The target was a Crp/Fnr family transcriptional regulator from Sediminispirochaeta.

Target sequence: MNELDRLKQIALFSEFADKPERIQKILAVAERVQVRAGEVIIKEGDVGDTLFIILEGSVRIIKKTLQNEPYTVVILKENENVYFGELALVDSDRRSATVIAESDCSLISLARNSFLTLCREDYELGFRVVLQIAKKLSSSLRKMNQDVITLFEALVSEVDGEDLS

Starting nanobody binder, numbered sequentially: QVQLQESGGGLVQPGGSLRLSCSASGSISSIDYAGWYRQALGKQRELVANILDDGMIIYIDSVKGRFTISRDNAKNMVYLQMNSLKPEDTAVYFCNAGNAYSGGSKYADSYWGQGTQVTVSS

The two are predicted to dock like this:
């Protein structure tokens, strides 16, 4: 699958599927990166500035638990939701997870400064991309809030059980 | 530059144990991660275990509880203790070390050993 067709398919750029001129602007400022299986692409805690789009291969997203144990969050494959690291486009905070190549990968990388420069040249492009990031963040926040409630209820149940034993 | 050399492979019966060693020339402590990968005949290379410079250790599910990765920065060594070996663990095992990608078009350097054969057969 060529790069233009790949970018049309990901949710981040889906509003430009019928506007190839804007997708070409993104490709013009992006870099190409090759990664071997097992190599670390993003390390949790690093300051990052780059979003990655998977052209070929798969990656594994891992977080460290409070007990310092690794937990696989998800494996992203080229035929699925094929980007990661997108928060680096909107802030300069530390990476929230470690990303490791699960297989040999071909990636497109988009640096924050390159993206921001492009947005200054085309505000509609910038607005639509940032809106998609905001939508994804909103969905994730709702999921997290529900998960927190579930964990809180489990914790309360454990404390009450101890009191009744 | 980091140069890696594996040792400790061999033939072992199911249920047996092997300890793989990886010696490094150069400063392994300046590397973001080190680990072990394996490639069975006709298969793609897969991660077995990584150890990151902050101490985080990652294992694939099929080896958890049986394999233990460790490193000794004073000796520039990375180890993989393999217990309760199964026929499906048969592969060439590679030592790997490298740095996380730091941006730009150039990928961070990654170093690989030549590999050591592990064969689990009755």
């Amino acid at each position: 699958m060529n790069e233009l067709d790949r970018l049309k398919q990901i949710a981040l750029f889906s509003e430009f599927a019928d506007k190839p001129e804007r997708i070409q602007k993104i490709l013009a400022v992006a870099e190409r990166v090759q990664v071997r299986a097992g190599e670390v692409i993003i390390k949790e805690g690093d300051v990052g500035d780059t979003l990655f789009i998977i052209l070929e291969g798969s990656v594994r997203i891992i977080k460290k638990t409070l007990q310092n144990e690794p937990y696989t969050v998800v494996i992203l494959k080229e035929n699925e939701n094929v980007y990661f690291g997108e928060l680096a486009l909107v802030d300069s905070d530390r990476r929230s997870a470690t990303v490791i190549a699960e297989s040999d990968c071909s990636l497109i990388s988009l640096a924050r400064n390159s993206f921001l420069t492009l947005c200054r040249e085309d505000y509609e492009l910038g607005f639509r991309v940032v809106l998609q990031i905001a939508k994804k963040l909103s969905s994730s926040l709702r999921k997290m809030n529900q998960d927190v409630i579930t964990l809180f209820e489990a914790l309360v149940s454990e404390v009450d059980g101890e009191d009744l034993s | 530059q980091v140069q890696l050399q594996e040792s400790g492979g061999g033939l072992v019966q199911p249920g047996g144990s092997l300890r793989l060693s990886c010696s490094a020339s150069g400063s392994i402590s300046s590397i973001d991660y080190a680990g072990w990968y394996r490639q069975a005949l006709g298969k793609q290379r897969e991660l077995v275990a990584n150890i990151l410079d902050d101490g985080m250790i990652i294992y694939i599910d099929s080896v958890k509880g049986r394999f233990t990765i460790s490193r000794d920065n004073a000796k520039n060594m990375v180890y993989l203790q393999m217990n309760s070996l199964k026929p499906e663990d048969t592969a060439v095992y590679f030592c790997n070390a490298g740095n996380a990608y730091s941006g730009g078009s150039k990928y961070a350097d990654s170093y690989w050993g030549q590999g050591t054969q592990v064969t689990v057969s009755s």

All structures and binding effects here were computed, so they are plausible guesses rather than measurements.

## Design 1

The binder first received Asp53Ser, Ile58Thr and Tyr101Ser, and predicted binding was reduced. Originally, Asp53 formed a salt bridge with target Lys43, Ile58 rested against target Ile62 and Pro70, and Tyr101 covered target Val33 and Ile41. With smaller polar replacements, the binder could not be placed reliably, and no single mutation could be blamed. The starting sequence remained the incumbent.

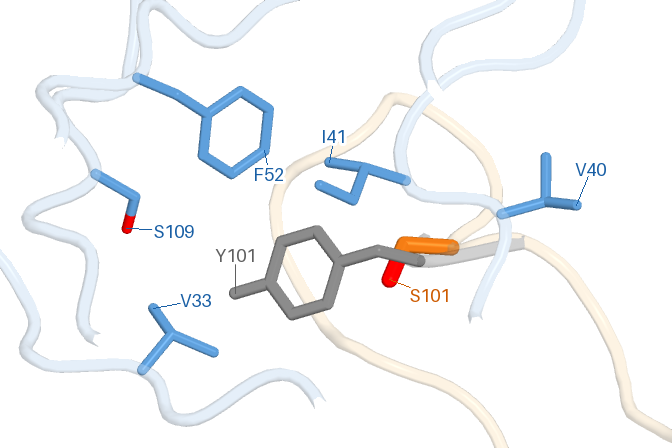
Tyr101Ser is shown with the old side chain gray, the new one orange, and target residues including Val33 and Ile41 blue. Dashes in these pictures mark polar contacts in a single prediction; the text counts only contacts that most of the models share.

## Design 2

Tyr33Asn, Asp53Ser and Ile58Thr together scored below the incumbent. The binder's Tyr33 ring had lain against target Glu39 and Val40, a surface asparagine would probably cover poorly. No dependable binding arrangement emerged to test that idea.

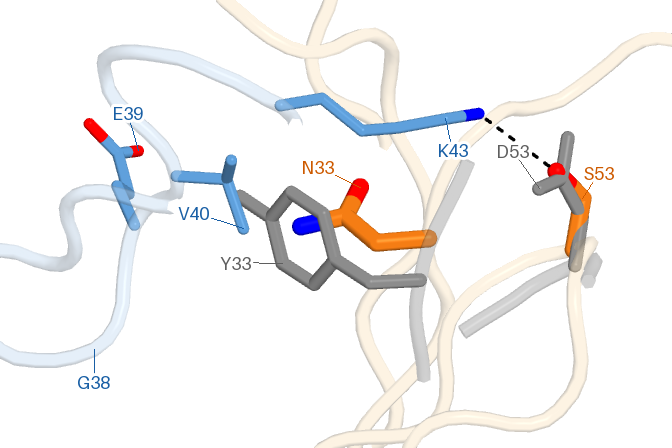
Tyr33Asn and Asp53Ser appear with target Glu39, Val40 and Lys43.

## Design 3

The combination of Asp32Glu, Tyr33Leu and Ala100Tyr was disfavored by the calculation. Binder Asp32 had paired with target Lys43, while Tyr33 and Ala100 both met target Val40. Removing one ring and adding another may have spoiled that fit, but the new geometry was uncertain.

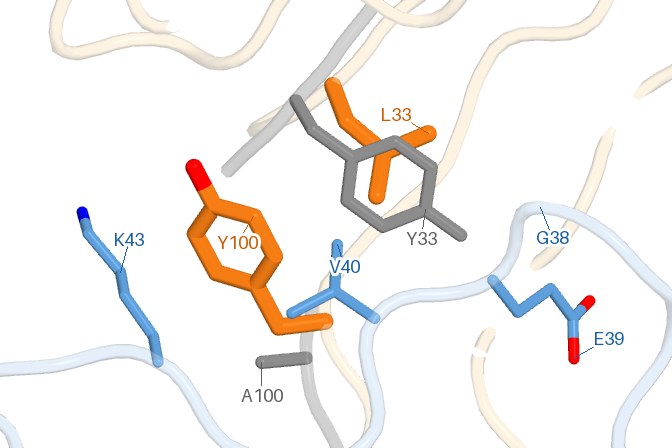
Ala100Tyr and Tyr33Leu are drawn with target Glu39, Val40 and Lys43.

## Design 4

With Ser102Asp, the modelled interaction got stronger, giving a new incumbent. This CDR3 serine had no stable partner. Aspartate made a salt bridge to the target's Arg95, a backbone hydrogen bond to its Ile41 and a packing contact with its Ile42. These gains apparently outweighed the like charge of nearby target Asp49. The binder also shifted, bringing its Leu47 against target Gly38 and its Ile58 against target Ile100.

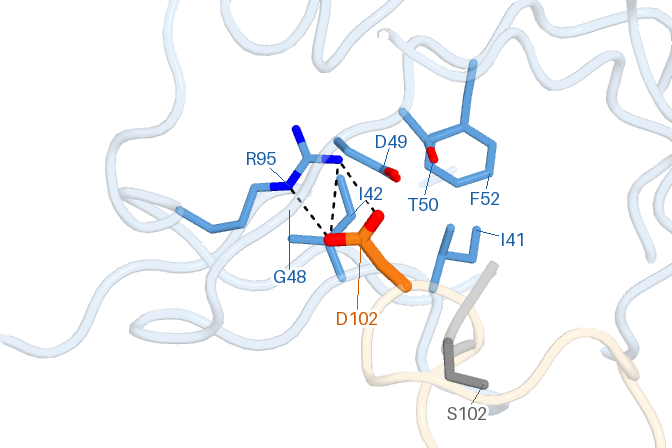
Ser102Asp is shown with target Ile41, Ile42, Asp49 and Arg95.

## Design 5

Ser105Arg left predicted binding unchanged. Neither side chain at this CDR3 position engaged the target consistently, and serine stayed.

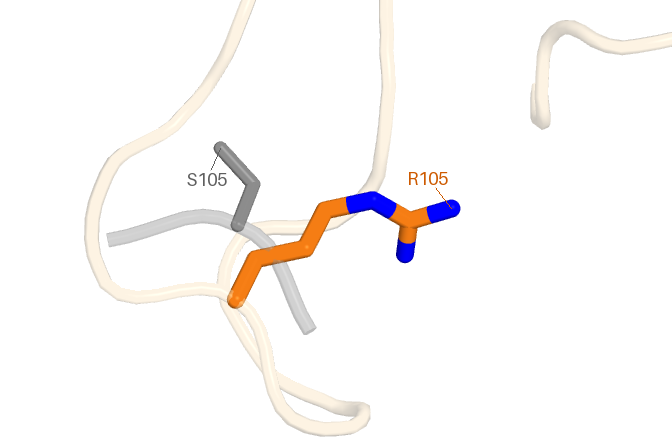
Ser105Arg appears with no target residue close enough to draw.

## Design 6

After Asp32Asn, Leu52Thr and Asp54Arg, the modelled interface deteriorated sharply. Binder Asp32 and Leu52 had both contacted target Lys43, and Asp54 had formed a salt bridge with target Lys64. Neutralizing one acid and reversing the other's charge plausibly suited these lysines badly, although the complex was too uncertain to confirm it.

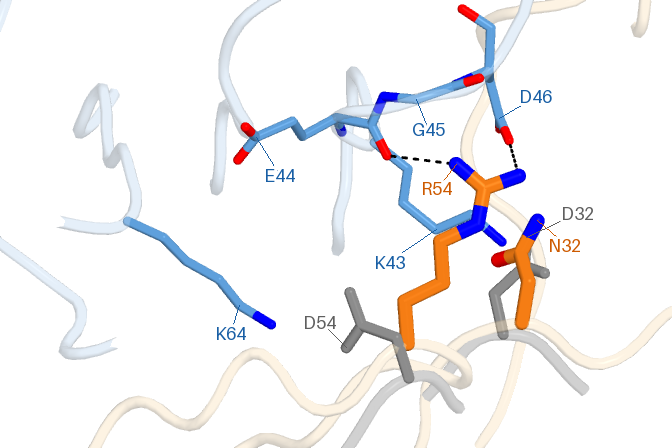
Asp54Arg and Asp32Asn are drawn with target Lys43, Asp46 and Lys64.

## Design 7

Asp32Glu with Gly103Leu scored about level with the incumbent. The longer acid in CDR1 still touched target Lys43, but lost the salt bridge and approached the negative target Asp46. In CDR3, Leu103 gained a backbone hydrogen bond to target Thr50. The effects may have cancelled, and neither mutation was kept.

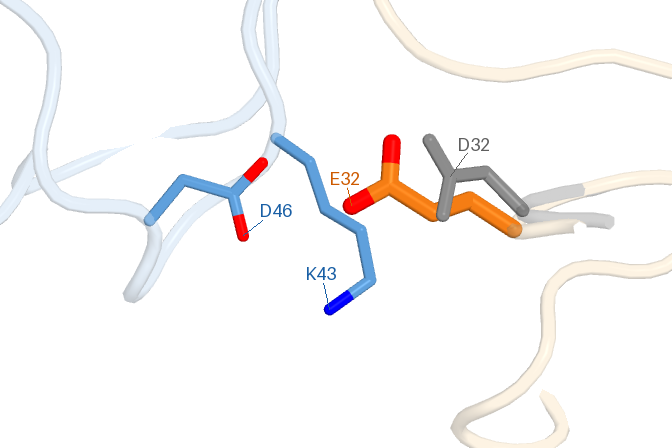
Asp32Glu is shown with target Lys43 and Asp46.

## Design 8

Met56Leu, Asp102Glu and Tyr107Arg improved predicted binding, and all three were carried forward. In CDR2, Leu56 added target Ile62 to methionine's contacts. Glu102 kept the salt bridge to target Arg95 and reached further, hydrogen bonding to the backbone of target Asp49 and Thr50. Binder position 107 had no lasting contact before or after, and framework Tyr37 lost its hydrogen bonds to the target. The gain could not be assigned to one mutation.

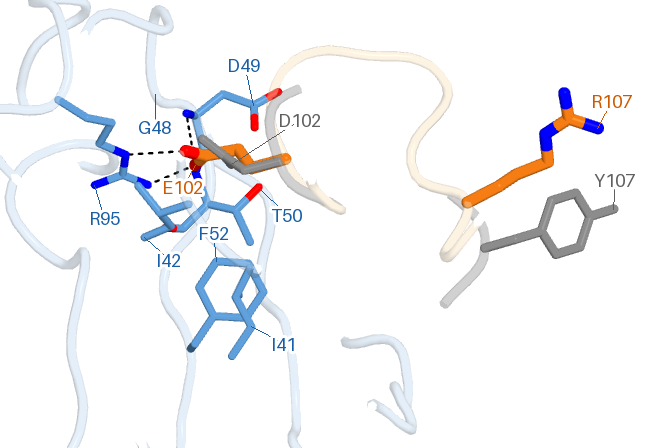
Asp102Glu and Tyr107Arg appear with target Asp49, Thr50 and Arg95.

## Design 9

Ala100Val made the modelled interaction weaker. Alanine had touched only target Val40, whereas valine contacted the whole stretch from Val40 to Lys43. However, binder Glu102 lost its hydrogen bond to target Thr50, suggesting that the extra bulk disturbed this version of CDR3.

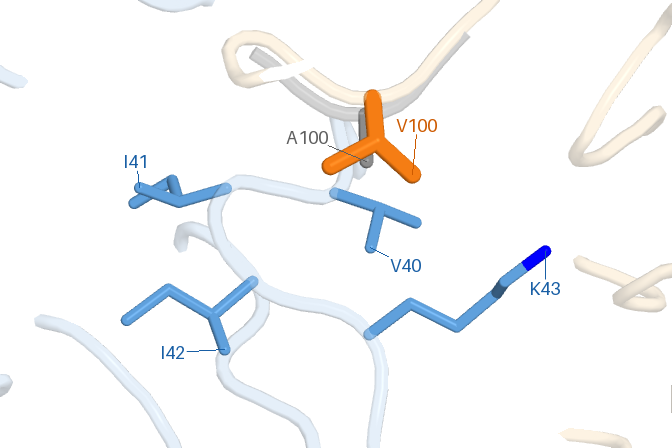
Ala100Val is drawn with target Val40, Ile41, Ile42 and Lys43.

## Design 10

Ile31Phe made no appreciable difference to predicted binding. Neither residue at this CDR1 position held a contact with the target, and the incumbent stood.

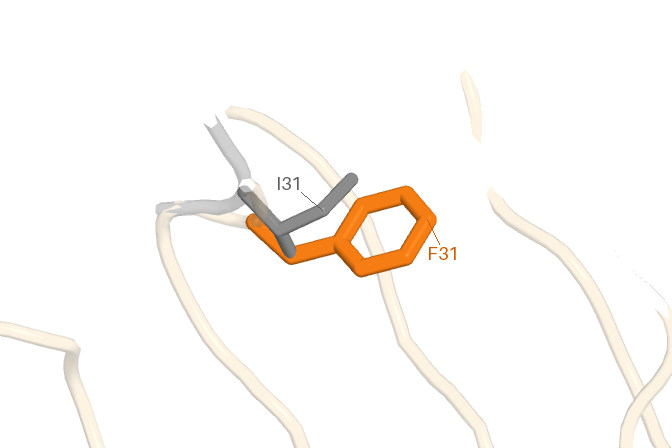
Ile31Phe is shown with no target residue within drawing range.

## Design 11

Asp32Ser, Ala100Val and Glu102Asp were jointly disfavored by the calculation. Ser32 gave up the salt bridge to target Lys43. Val100 again packed broadly, while the shorter Asp102 kept target Arg95 but lost the hydrogen bonds to the backbone of target Asp49 and Thr50. Binder Tyr101 also lost its backbone bond to target Val40. The polar losses probably outweighed the added packing.

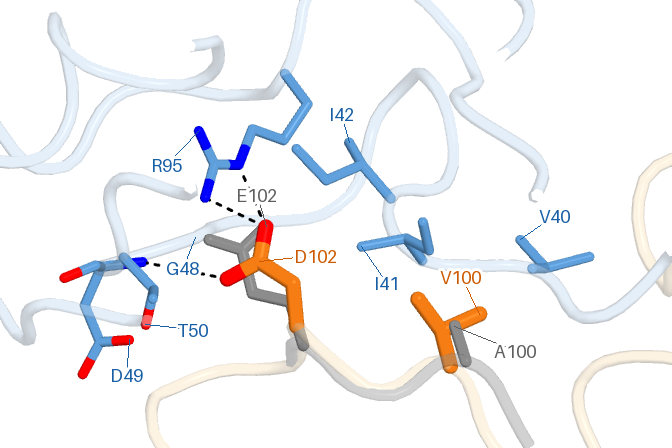
Glu102Asp and Ala100Val appear with target Val40, Asp49, Thr50 and Arg95.

## Design 12

Gly98Ala, Ala100Val and Glu102Asp scored above the incumbent, and this design replaced it. Val100 and Asp102 made the same contacts as in design 11, but here binder Asp32 was retained and Tyr33 gained a hydrogen bond to the backbone of target Val40.

Ala98, like the glycine before it, had no regular target partner, though it may have stiffened CDR3. Its contribution was not isolated. Still, a valine that was disfavored alone had proved acceptable in a different loop context.

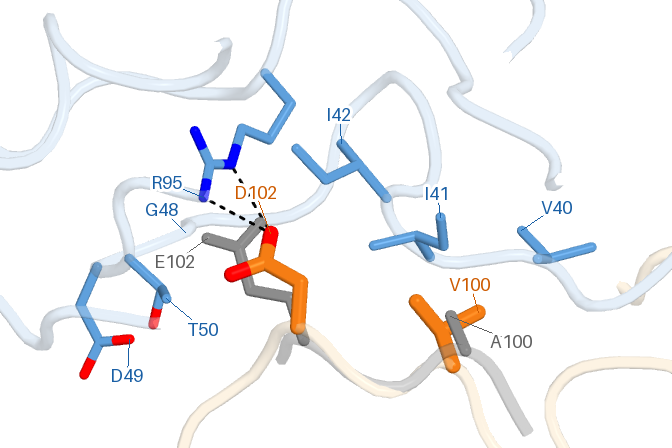
Glu102Asp and Ala100Val are drawn with target Val40, Ile41, Ile42 and Arg95.

## Design 13

With Ile57Lys and Ala108Gly, the modelled interface improved, and both joined the incumbent. Binder position 57 only grazed target Pro70 before and after, and position 108 had no stable contact, so direct contacts did not explain the result. Elsewhere, binder Tyr101 gained packing with target Val35 and a hydrogen bond to target Glu39, while Leu56 exchanged target Thr98 for Glu69, hinting at an indirect adjustment.

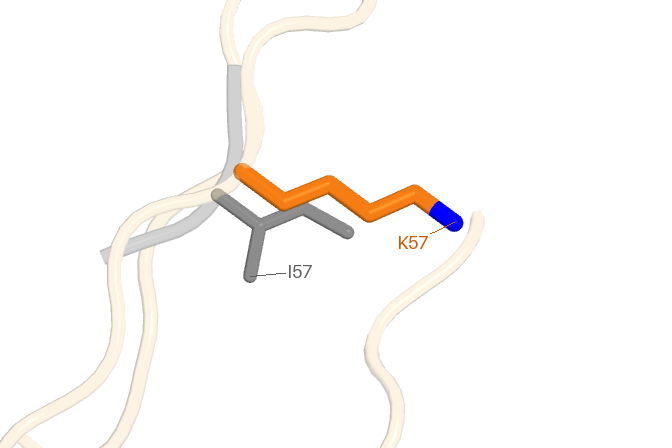
Ile57Lys appears with no target residue near enough to show.

## Design 14

Asp32Ser plus Ser105Arg reduced predicted binding. Ser32 merely brushed target Lys43, losing the salt bridge, and Arg105 found no partner. Binder Ile58 and Tyr101 also lost some packing. Since Ser105Arg alone had been neutral in an earlier background, the missing acid was the likelier cause.

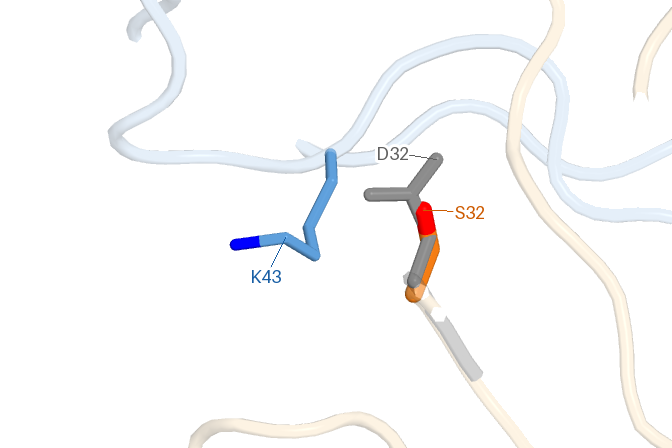
Asp32Ser is shown with target Lys43.

## Design 15

Under Tyr33Lys and Ile58Leu, the modelled interaction got weaker. Lys33 scarcely reached target Val40, forfeiting tyrosine's packing and hydrogen bond. Leu58 kept target Pro70 and Ile100 and added Ile62, while binder Arg107 lost links it had by then formed to target Asp49 and Thr50. Losing the ring seemed the more probable cause, though the mutations were not separated.

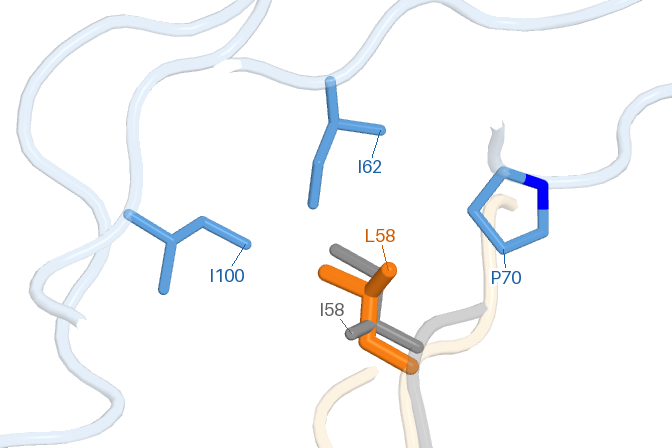
Ile58Leu is drawn with target Ile62, Pro70 and Ile100.

## What the predictions favored

Design 13 was the best overall, with predicted binding far above the start and a confidently modelled interface. It carried Met56Leu, Ile57Lys, Gly98Ala, Ala100Val, Ser102Asp, Tyr107Arg and Ala108Gly.

Final sequence: QVQLQESGGGLVQPGGSLRLSCSASGSISSIDYAGWYRQALGKQRELVANILDDGLKIYIDSVKGRFTISRDNAKNMVYLQMNSLKPEDTAVYFCNAANVYDGGSKRGDSYWGQGTQVTVSS

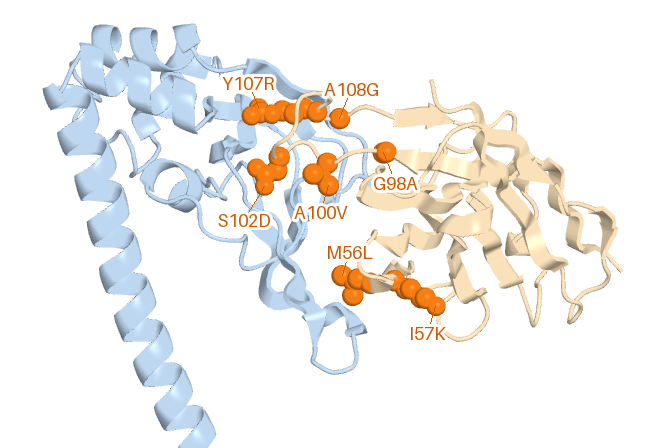
The final complex is shown with the target pale blue, the binder pale orange, and side chains that differ from the start as orange spheres.

The predictions favored binder acids facing the target's positive charges. The clearest case was position 102 opposite target Arg95, where aspartate helped on its own and glutamate also made the salt bridge. Binder Asp32 and Asp53 paired with target Lys43, and binder Asp54 with target Lys64.

They also favored aromatic and hydrophobic cover. Binder Tyr33 and Tyr101 combined ring packing with hydrogen bonds along target Glu39 to Ile41. Beside them, binder position 100 suited alanine or valine, depending on the surrounding loop. Aliphatic side chains at binder positions 56 and 58 covered the area around target Pro70. Binder Arg107 ultimately paired with target Glu31 and Asp49, though its value was never tested alone.

The changes to avoid, judging from combined mutations, were removing the acids that faced the target's lysines and replacing either of those two tyrosines. Larger side chains at binder positions 31 and 105, which had no target partner, brought no predicted benefit.